# Designing a minibinder against a DUF523 protein

The target was a DUF523 domain-containing protein from Candidatus Cloacimonadota.

Target sequence: MKEIILVSACLLGLRCCYNECNNTDQLILDLRKKCILIPVCPEQLGGMQTPRPPSFFIKGDGSQTLEGIDNLINDRNENVSSHFRKGSEEALKICRLFNIKTAILKDKSPSCGTHQIYLKEKLTKGMGVTATILKFNGIRVMSENDIRRPDERKN

Starting binder: NPFDIFLMQLKSIPNSEEYMEDLKDIIEVLEEYREKGISGFDDKEEFDRFLKKLKEELEEVEEEMKR

Here is the predicted structure of the unmutated complex.
Amino acid sequence: MKEIILVSACLLGLRCCYNECNNTDQLILDLRKKCILIPVCPEQLGGMQTPRPPSFFIKGDGSQTLEGIDNLINDRNENVSSHFRKGSEEALKICRLFNIKTAILKDKSPSCGTHQIYLKEKLTKGMGVTATILKFNGIRVMSENDIRRPDERKN
Amino acid sequence: NPFDIFLMQLKSIPNSEEYMEDLKDIIEVLEEYREKGISGFDDKEEFDRFLKKLKEELEEVEEEMKR
């Protein structure tokens, strides 16, 4: 029986991310040969449109968001924290439905950042909202770079 | 609607020809989870509805392939 892995949708080539990624990650796509890949865009699951203004933290990271602090805004100065919370909850439901143990998430994303997020304009150590809820619920969260050797990592 | 978004995202992975095979694989795994009582569902009715919708989608895809 193939393992089921949750993957940030933009790493699989979906046009769901803000920057219209040519960030399709062929190494991750190749996992499809051995695993069932479940794409997720937590921002879309949370009701946000595509395309959309970029979002960033104004305080802390995704852990504060999950505690009820409304710390995410977009570049139109709209608070989007509730959308990020809803998307993270839906992603967790998907993980439970499929008994998912591992998620590969796009680092630096306010939803999926595994090691880094943007605090205003500054790339800062922290976790996105979805990455945080999955980790706190026992799911192994990895970035696209965590699956690579150090000399093969992308910036 | 989270289910409709999920299906749209799944269908959009490059190499869409594999979408039907992905659906078959997912359904097979979920059927095994249900048989073994694995905690893939907190609400059995929600799980059964999700699985039913997946099977309906597979039937639609299979019928489209015949045309």
């Amino acid at each position: 029986m193939k393992e089921i892995i949750l993957v940030s949708a933009c790493l699989l080539g979906l046009r769901c991310c803000y920057n219209e990624c040519n960030n399709t990650d062929q190494l991750i796509l190749d996992l499809r040969k051995k695993c069932i890949l479940i794409p997720v865009c937590p921002e879309q699951l949370g009701g946000m449109q595509t395309p959309r203004p970029p979002s960033f933290f104004i305080k802390g990271d995704g852990s504060q968001t999950l505690e009820g602090i409304d710390n995410l805004i977009n570049d139109r100065n709209e608070n989007v924290s509730s959308h990020f919370r809803k998307g993270s909850e839906e992603a967790l439901k998907i993980c439970r439905l499929f008994n998912i143990k591992t998620a590969i998430l796009k680092d630096k994303s306010p939803s999926c950042g595994t090691h880094q997020i943007y605090l205003k304009e500054k790339l800062t150590k922290g976790m996105g909202v979805t990455a945080t809820i999955l980790k706190f619920n026992g799911i192994r969260v990895m970035s696209e770079n965590d699956i690579r050797r150090p000399d093969e990592r992308k910036n | 609607n989270p289910f409709d978004i999920f299906l749209m995202q799944l269908k959009s992975i490059p190499n869409s020809e594999e979408y039907m095979e992905d659906l078959k694989d997912i359904i097979e795994v979920l059927e095994e989870y249900r048989e073994k009582g694995i905690s893939g569902f907190d609400d059995k009715e929600e799980f059964d509805r999700f699985l039913k919708k997946l099977k309906e989608e597979l039937e639609e895809v299979e019928e489209e392939m015949k045309r």

All structures and binding outcomes here were predicted by computer rather than measured.

## Step 1: Asp22→Gln, Val29→Gln and Gly40→Phe

In the starting binder, the first incumbent, Asp22 formed a salt bridge with target Arg32, Val29 packed against target Met1 and Ile4, and Gly40 grazed target Arg96 and Leu97. The variant was predicted to bind less avidly and was dropped.

The pose shifted. Gln22 traded the salt bridge for a hydrogen bond to the target's Cys35 backbone, Gln29 lost Met1, and Phe40 met target Arg96, Leu97 and Asn99. No single replacement could be blamed.

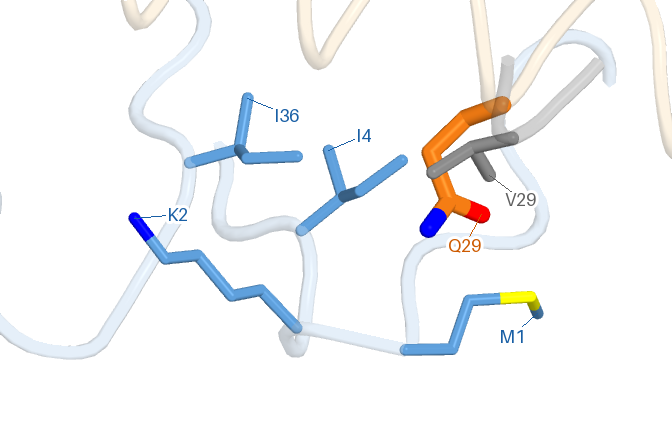
Val29→Gln, old side chain gray and new orange, with target Met1, Lys2, Ile4 and Ile36 in blue. The close-ups each come from a single predicted structure, whose polar contacts are dashed; only those that persist from model to model count as bonds in the text.

## Step 2: Glu32→Leu

Binder Glu32 rested against target Met1. In the prediction, the leucine variant performed worse than the incumbent and was discarded.

Leu32 still touched Met1, while binder Gln9 lost target Pro39. The contacts offered no clear explanation.

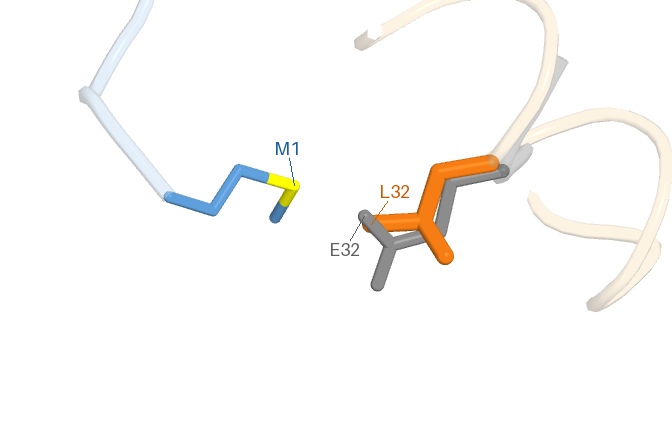
Glu32→Leu with target Met1.

## Step 3: Pro2→Ala and Val29→Gln

Binder Pro2 lay against target Glu90, and Val29 against target Met1 and Ile4. This mutant looked like an improvement in predicted binding and became the incumbent.

Both positions kept their partners, and Gln29 added a hydrogen bond to the target's Lys2 backbone. An amide able to reach exposed backbone plausibly helped, though Ala2 may have contributed.

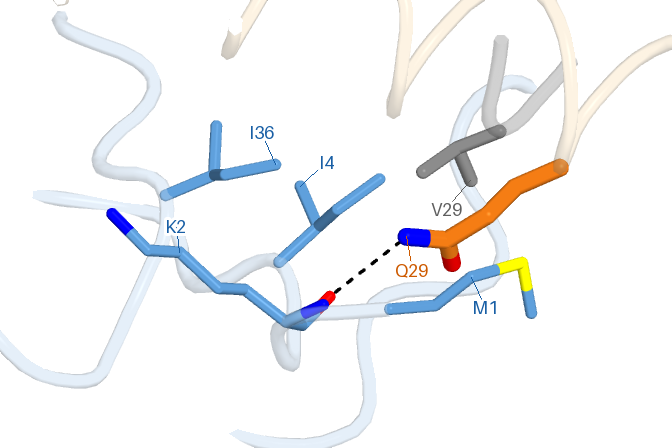
Val29→Gln with target Met1, Lys2, Ile4 and Ile36.

## Step 4: Phe6→Ala

Binder Phe6 contacted target Ile38, Val40, Ile94 and Phe98. The variant's affinity was estimated to be higher than the incumbent's, and it took over.

Ala6 retained only Ile94, but binder Leu10 reached target Ile38 and binder Ile26 reached target Ile4. Removing the ring may have let the helices settle more comfortably, even at the cost of hydrophobic contact.

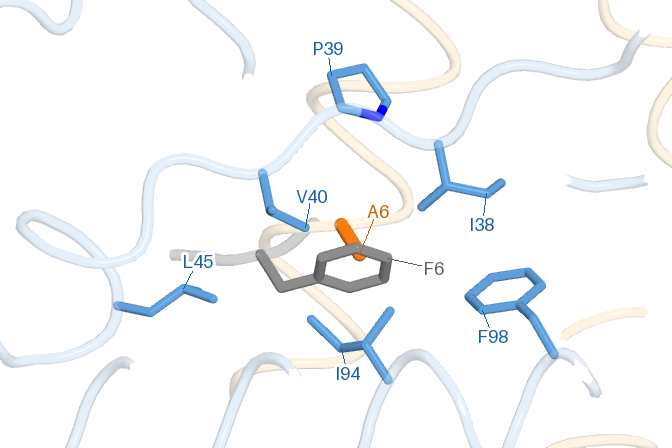
Phe6→Ala with target Ile38, Val40, Ile94 and Phe98.

## Step 5: Leu10→Phe

Binder Leu10 packed against target Ile38. The phenylalanine variant won on predicted affinity and was carried forward.

Phe10 spread across the target's Ile36, Leu37, Ile38 and Pro39. A broad ring probably covered this hydrophobic strand better than leucine, perhaps using room freed at position 6.

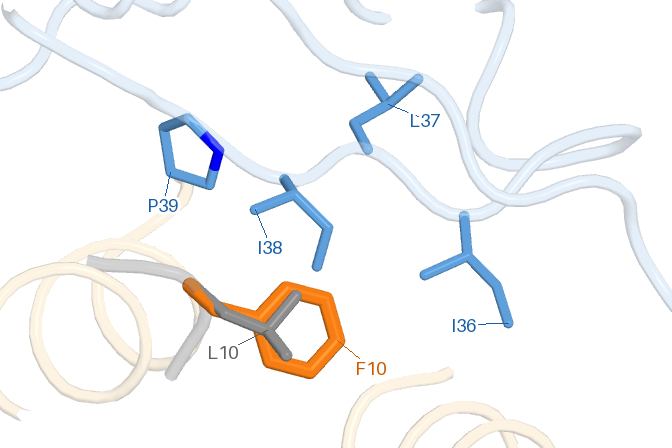
Leu10→Phe with target Ile36, Leu37, Ile38 and Pro39.

## Step 6: Glu32→Ser and Phe47→Ala

Binder Glu32 touched target Met1, and Phe47 touched target Leu97. The prediction was a much worse binder, so the incumbent stayed.

Neither short side chain held a steady target contact, and binder Phe41 lost target Arg96. Lost packing was the likely cost, but each replacement's share was unknown.

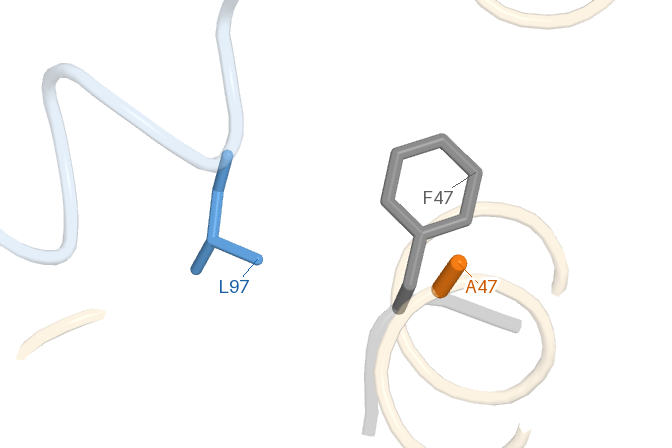
Phe47→Ala with target Leu97.

## Step 7: Phe47→Ile

Binder Phe47, resting on target Leu97, was now replaced alone. The variant was expected to bind less avidly than the incumbent and was set aside.

Like alanine, isoleucine made no lasting target contact. Hydrophobicity alone seemed insufficient without the ring's reach.

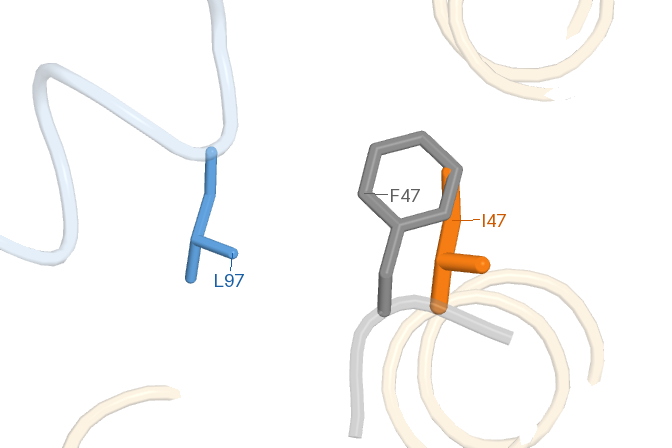
Phe47→Ile with target Leu97.

## Step 8: Asp25→Ser and Phe41→Tyr

Binder Asp25 touched target Met1 and Ile36 and hydrogen-bonded to the target's Lys2 backbone. Binder Phe41 lay against target Lys93, Arg96 and Leu97. The variant performed worse in the prediction, and the incumbent remained.

Tyr41 preserved the ring's contacts, whereas Ser25 lost the hydrogen bond and only brushed the target. Serine was the likelier cause, though it was not tested alone.

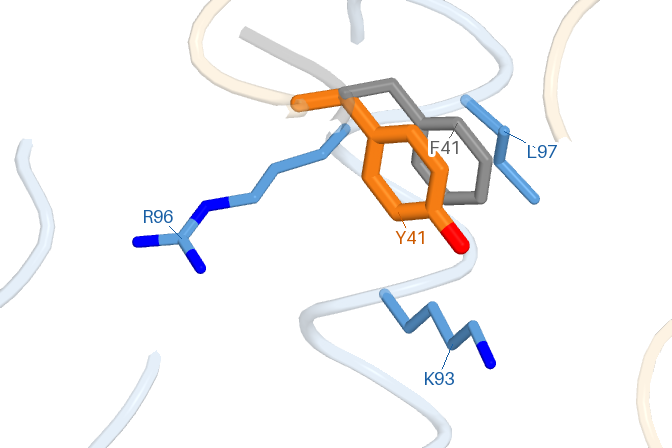
Phe41→Tyr with target Lys93, Arg96 and Leu97.

## Step 9: Ala6→Gln and Gln29→Ala

Binder Ala6 by now only skimmed target Pro39 and Ile94, while Gln29 packed on target Met1 and Ile4 and bonded to the Lys2 backbone. In predicted binding, the mutant looked like a large step backward and was rejected.

Gln6 gained a hydrogen bond to the Pro39 backbone, but Ala29 kept only Met1, and binder Phe10 lost target Ile36. Renewed bulk at position 6, the missing amide at 29, or both could have been responsible.

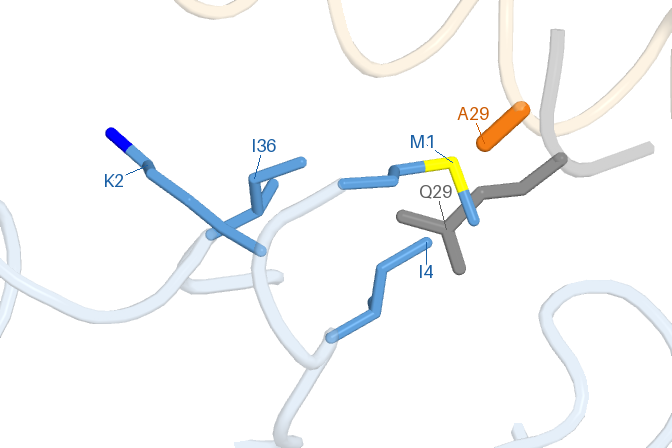
Gln29→Ala with target Met1, Lys2, Ile4 and Ile36.

## Step 10: Asp25→Glu

Binder Asp25 sat against target Met1 and Ile36, hydrogen-bonded to the Lys2 backbone. The variant's affinity was estimated to be close to the incumbent's, and aspartate stayed.

Glu25 reproduced these interactions, suggesting that the site tolerated extra length when the carboxylate remained.

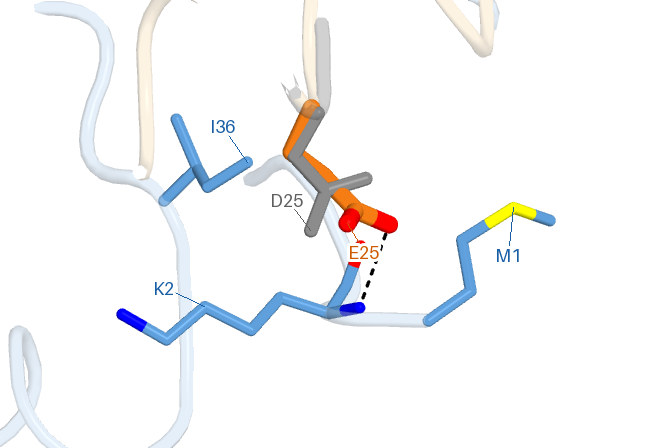
Asp25→Glu with target Met1, Lys2 and Ile36.

## Step 11: Ile13→Val

Binder Ile13 nestled among target Leu12, Arg32, Leu37 and Pro39. The variant lost heavily on predicted affinity and was dropped.

Val13 no longer reached Arg32 or Leu37, and binder Asn15 lost its backbone hydrogen bond to Arg32. Although just one carbon smaller, valine apparently left this site underfilled.

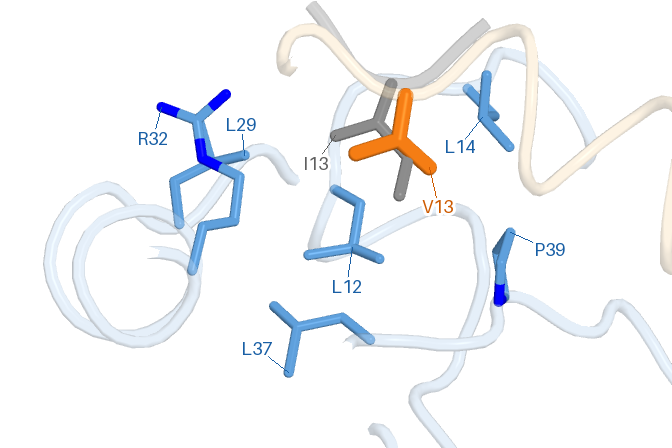
Ile13→Val with target Leu12, Arg32, Leu37 and Pro39.

## Step 12: Tyr33→His

Binder Tyr33 leaned on target Asn99. The prediction was essentially no change in binding, and tyrosine stayed.

His33 made the same contact, so a smaller polar ring seemed adequate beside this target loop.

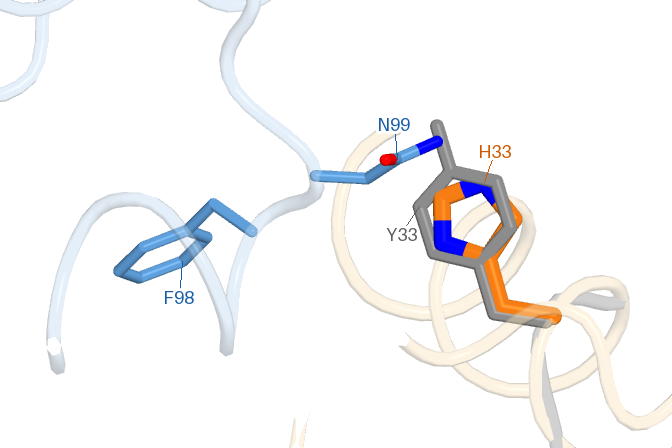
Tyr33→His with target Phe98 and Asn99.

## Step 13: Asp25→Leu

Binder Asp25 contacted target Met1, Ile36 and the Lys2 backbone. The variant was predicted to bind far less avidly than the incumbent and was discarded.

Leu25 packed against Lys2 and Ile36 but lost Met1 and the hydrogen bond. Together with the serine and glutamate results, this pointed to a need for a carboxylate able to reach the target backbone.

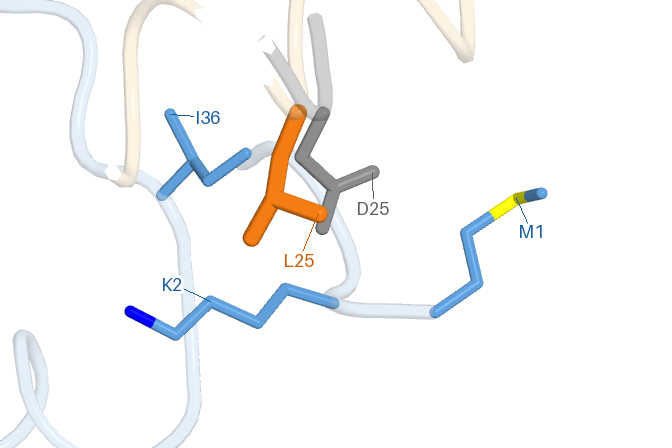
Asp25→Leu with target Met1, Lys2 and Ile36.

## Step 14: Tyr33→Asn

This replacement removed the binder ring that touched target Asn99. The variant performed on par with the incumbent in the prediction and was not adopted.

Asn33 made only glancing contact with target Phe98 and Asn99. With histidine also tolerated, position 33 appeared to contribute little.

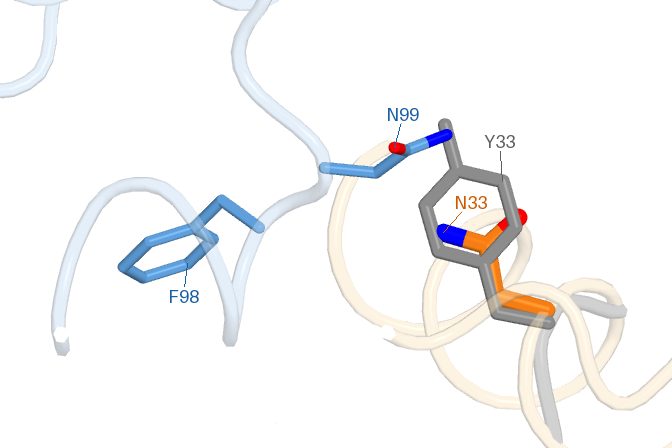
Tyr33→Asn with target Phe98 and Asn99.

## Step 15: Phe3→Glu, Ser16→Leu and Lys66→Asn

Binder Phe3 packed against target Lys93, Ile94 and Leu97, Ser16 grazed target Arg32, and Lys66 had no steady partner. The mutant looked like a gain in predicted binding and became the incumbent.

Glu3 formed a salt bridge with Lys93 while keeping Leu97, and binder Glu18 regained a salt bridge with Arg32. Neither Leu16 nor Asn66 engaged the target. Charge pairing was a plausible reason, but no replacement was isolated.

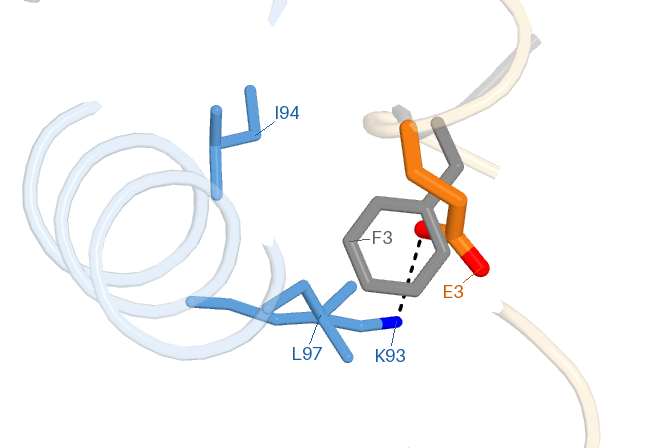
Phe3→Glu with target Lys93, Ile94 and Leu97.

## Step 16: Gln9→Ala

Binder Gln9 touched target Leu14 and Pro39. The variant's estimated affinity was near the incumbent's, and glutamine was retained.

Ala9 kept Pro39 but lost Leu14. Gln9's earlier hydrogen bonds to the target had already disappeared, which may explain why its amide was dispensable.

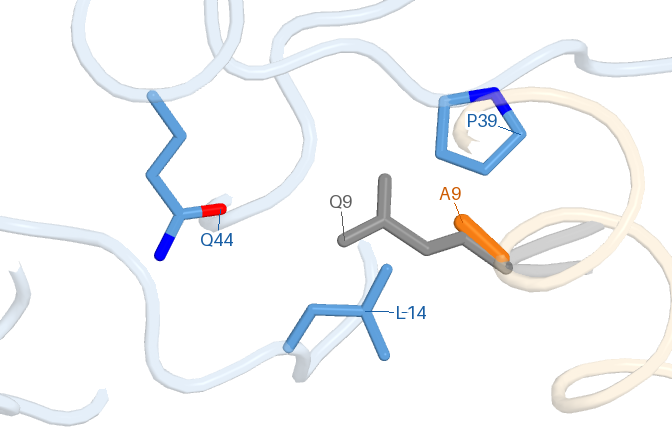
Gln9→Ala with target Leu14, Pro39 and Gln44.

## Step 17: Asp22→Met and Phe50→Asp

Binder Asp22 now formed a salt bridge with target Lys2 and touched target Ile36, while Phe50 packed against target Leu97 and Phe98. The variant lost by a wide margin on predicted affinity and was rejected.

It could not be placed reliably on the target, so its contacts were unknown. Removing a charge pair or putting a charge against hydrophobic residues could each have done the damage.

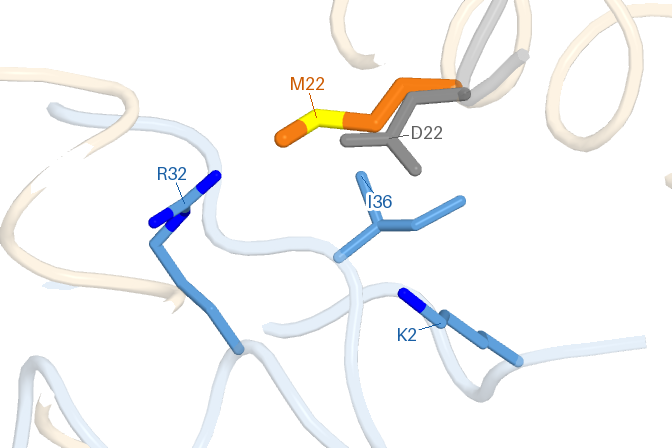
Asp22→Met, laid onto the earlier design's pose, with target Lys2, Arg32 and Ile36.

## Step 18: Gln9→Ala and Asp22→Gln

Binder Gln9 lay against target Leu14 and Pro39, and Asp22 paired with target Lys2 beside Ile36. The prediction was a far weaker binder, and the incumbent held.

Again, no trustworthy pose emerged. Because Gln9→Ala alone had been neutral, suspicion fell on losing Asp22's charge, consistent with steps 1 and 17.

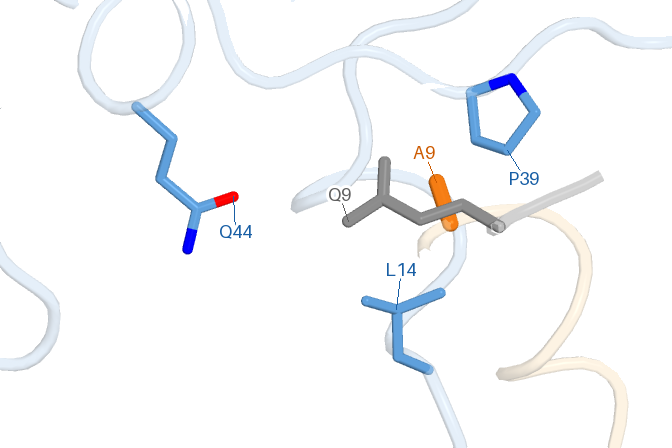
Gln9→Ala with target Leu14, Pro39 and Gln44.

## The final design

The best design came from step 15 and carried Pro2→Ala, Phe3→Glu, Phe6→Ala, Leu10→Phe, Ser16→Leu, Val29→Gln and Lys66→Asn. It was predicted to bind far better than the starting binder, with a confidently modelled interface.

Final binder: NAEDIALMQFKSIPNLEEYMEDLKDIIEQLEEYREKGISGFDDKEEFDRFLKKLKEELEEVEEEMNR

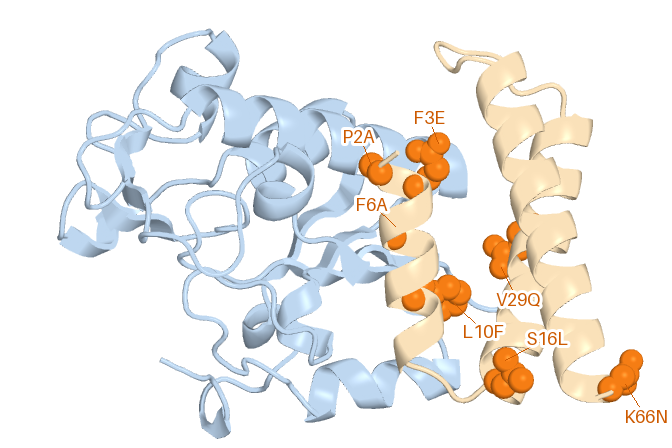
The final complex, target pale blue and binder pale orange, with side chains that differ from the start as orange spheres.

## What this target wants from a binder

The predictions favored well-fitted hydrophobic side chains along the target's Ile36–Pro39 strand: phenylalanine at binder position 10 and isoleucine at 13, with a small alanine nearby at 6. Binder Ile26, Leu30 and Phe50 covered target Phe98, though none was tested alone. Phenylalanine was preferred at binder position 47, near target Leu97.

Around that core, the predictions favored polar partners. Target Lys2 paired with binder Asp22, and its backbone was met by an aspartate or glutamate at 25 and a glutamine at 29. Binder Glu3 and Glu46 paired with target Lys93, and Glu18 with target Arg32, although their separate contributions were unknown. Binder positions 9 and 33 tolerated smaller residues.

The predictions argued against bulk at binder position 6, smaller side chains at 13 or 47, leucine at 32, and above all the loss of the acidic groups at 22 and 25.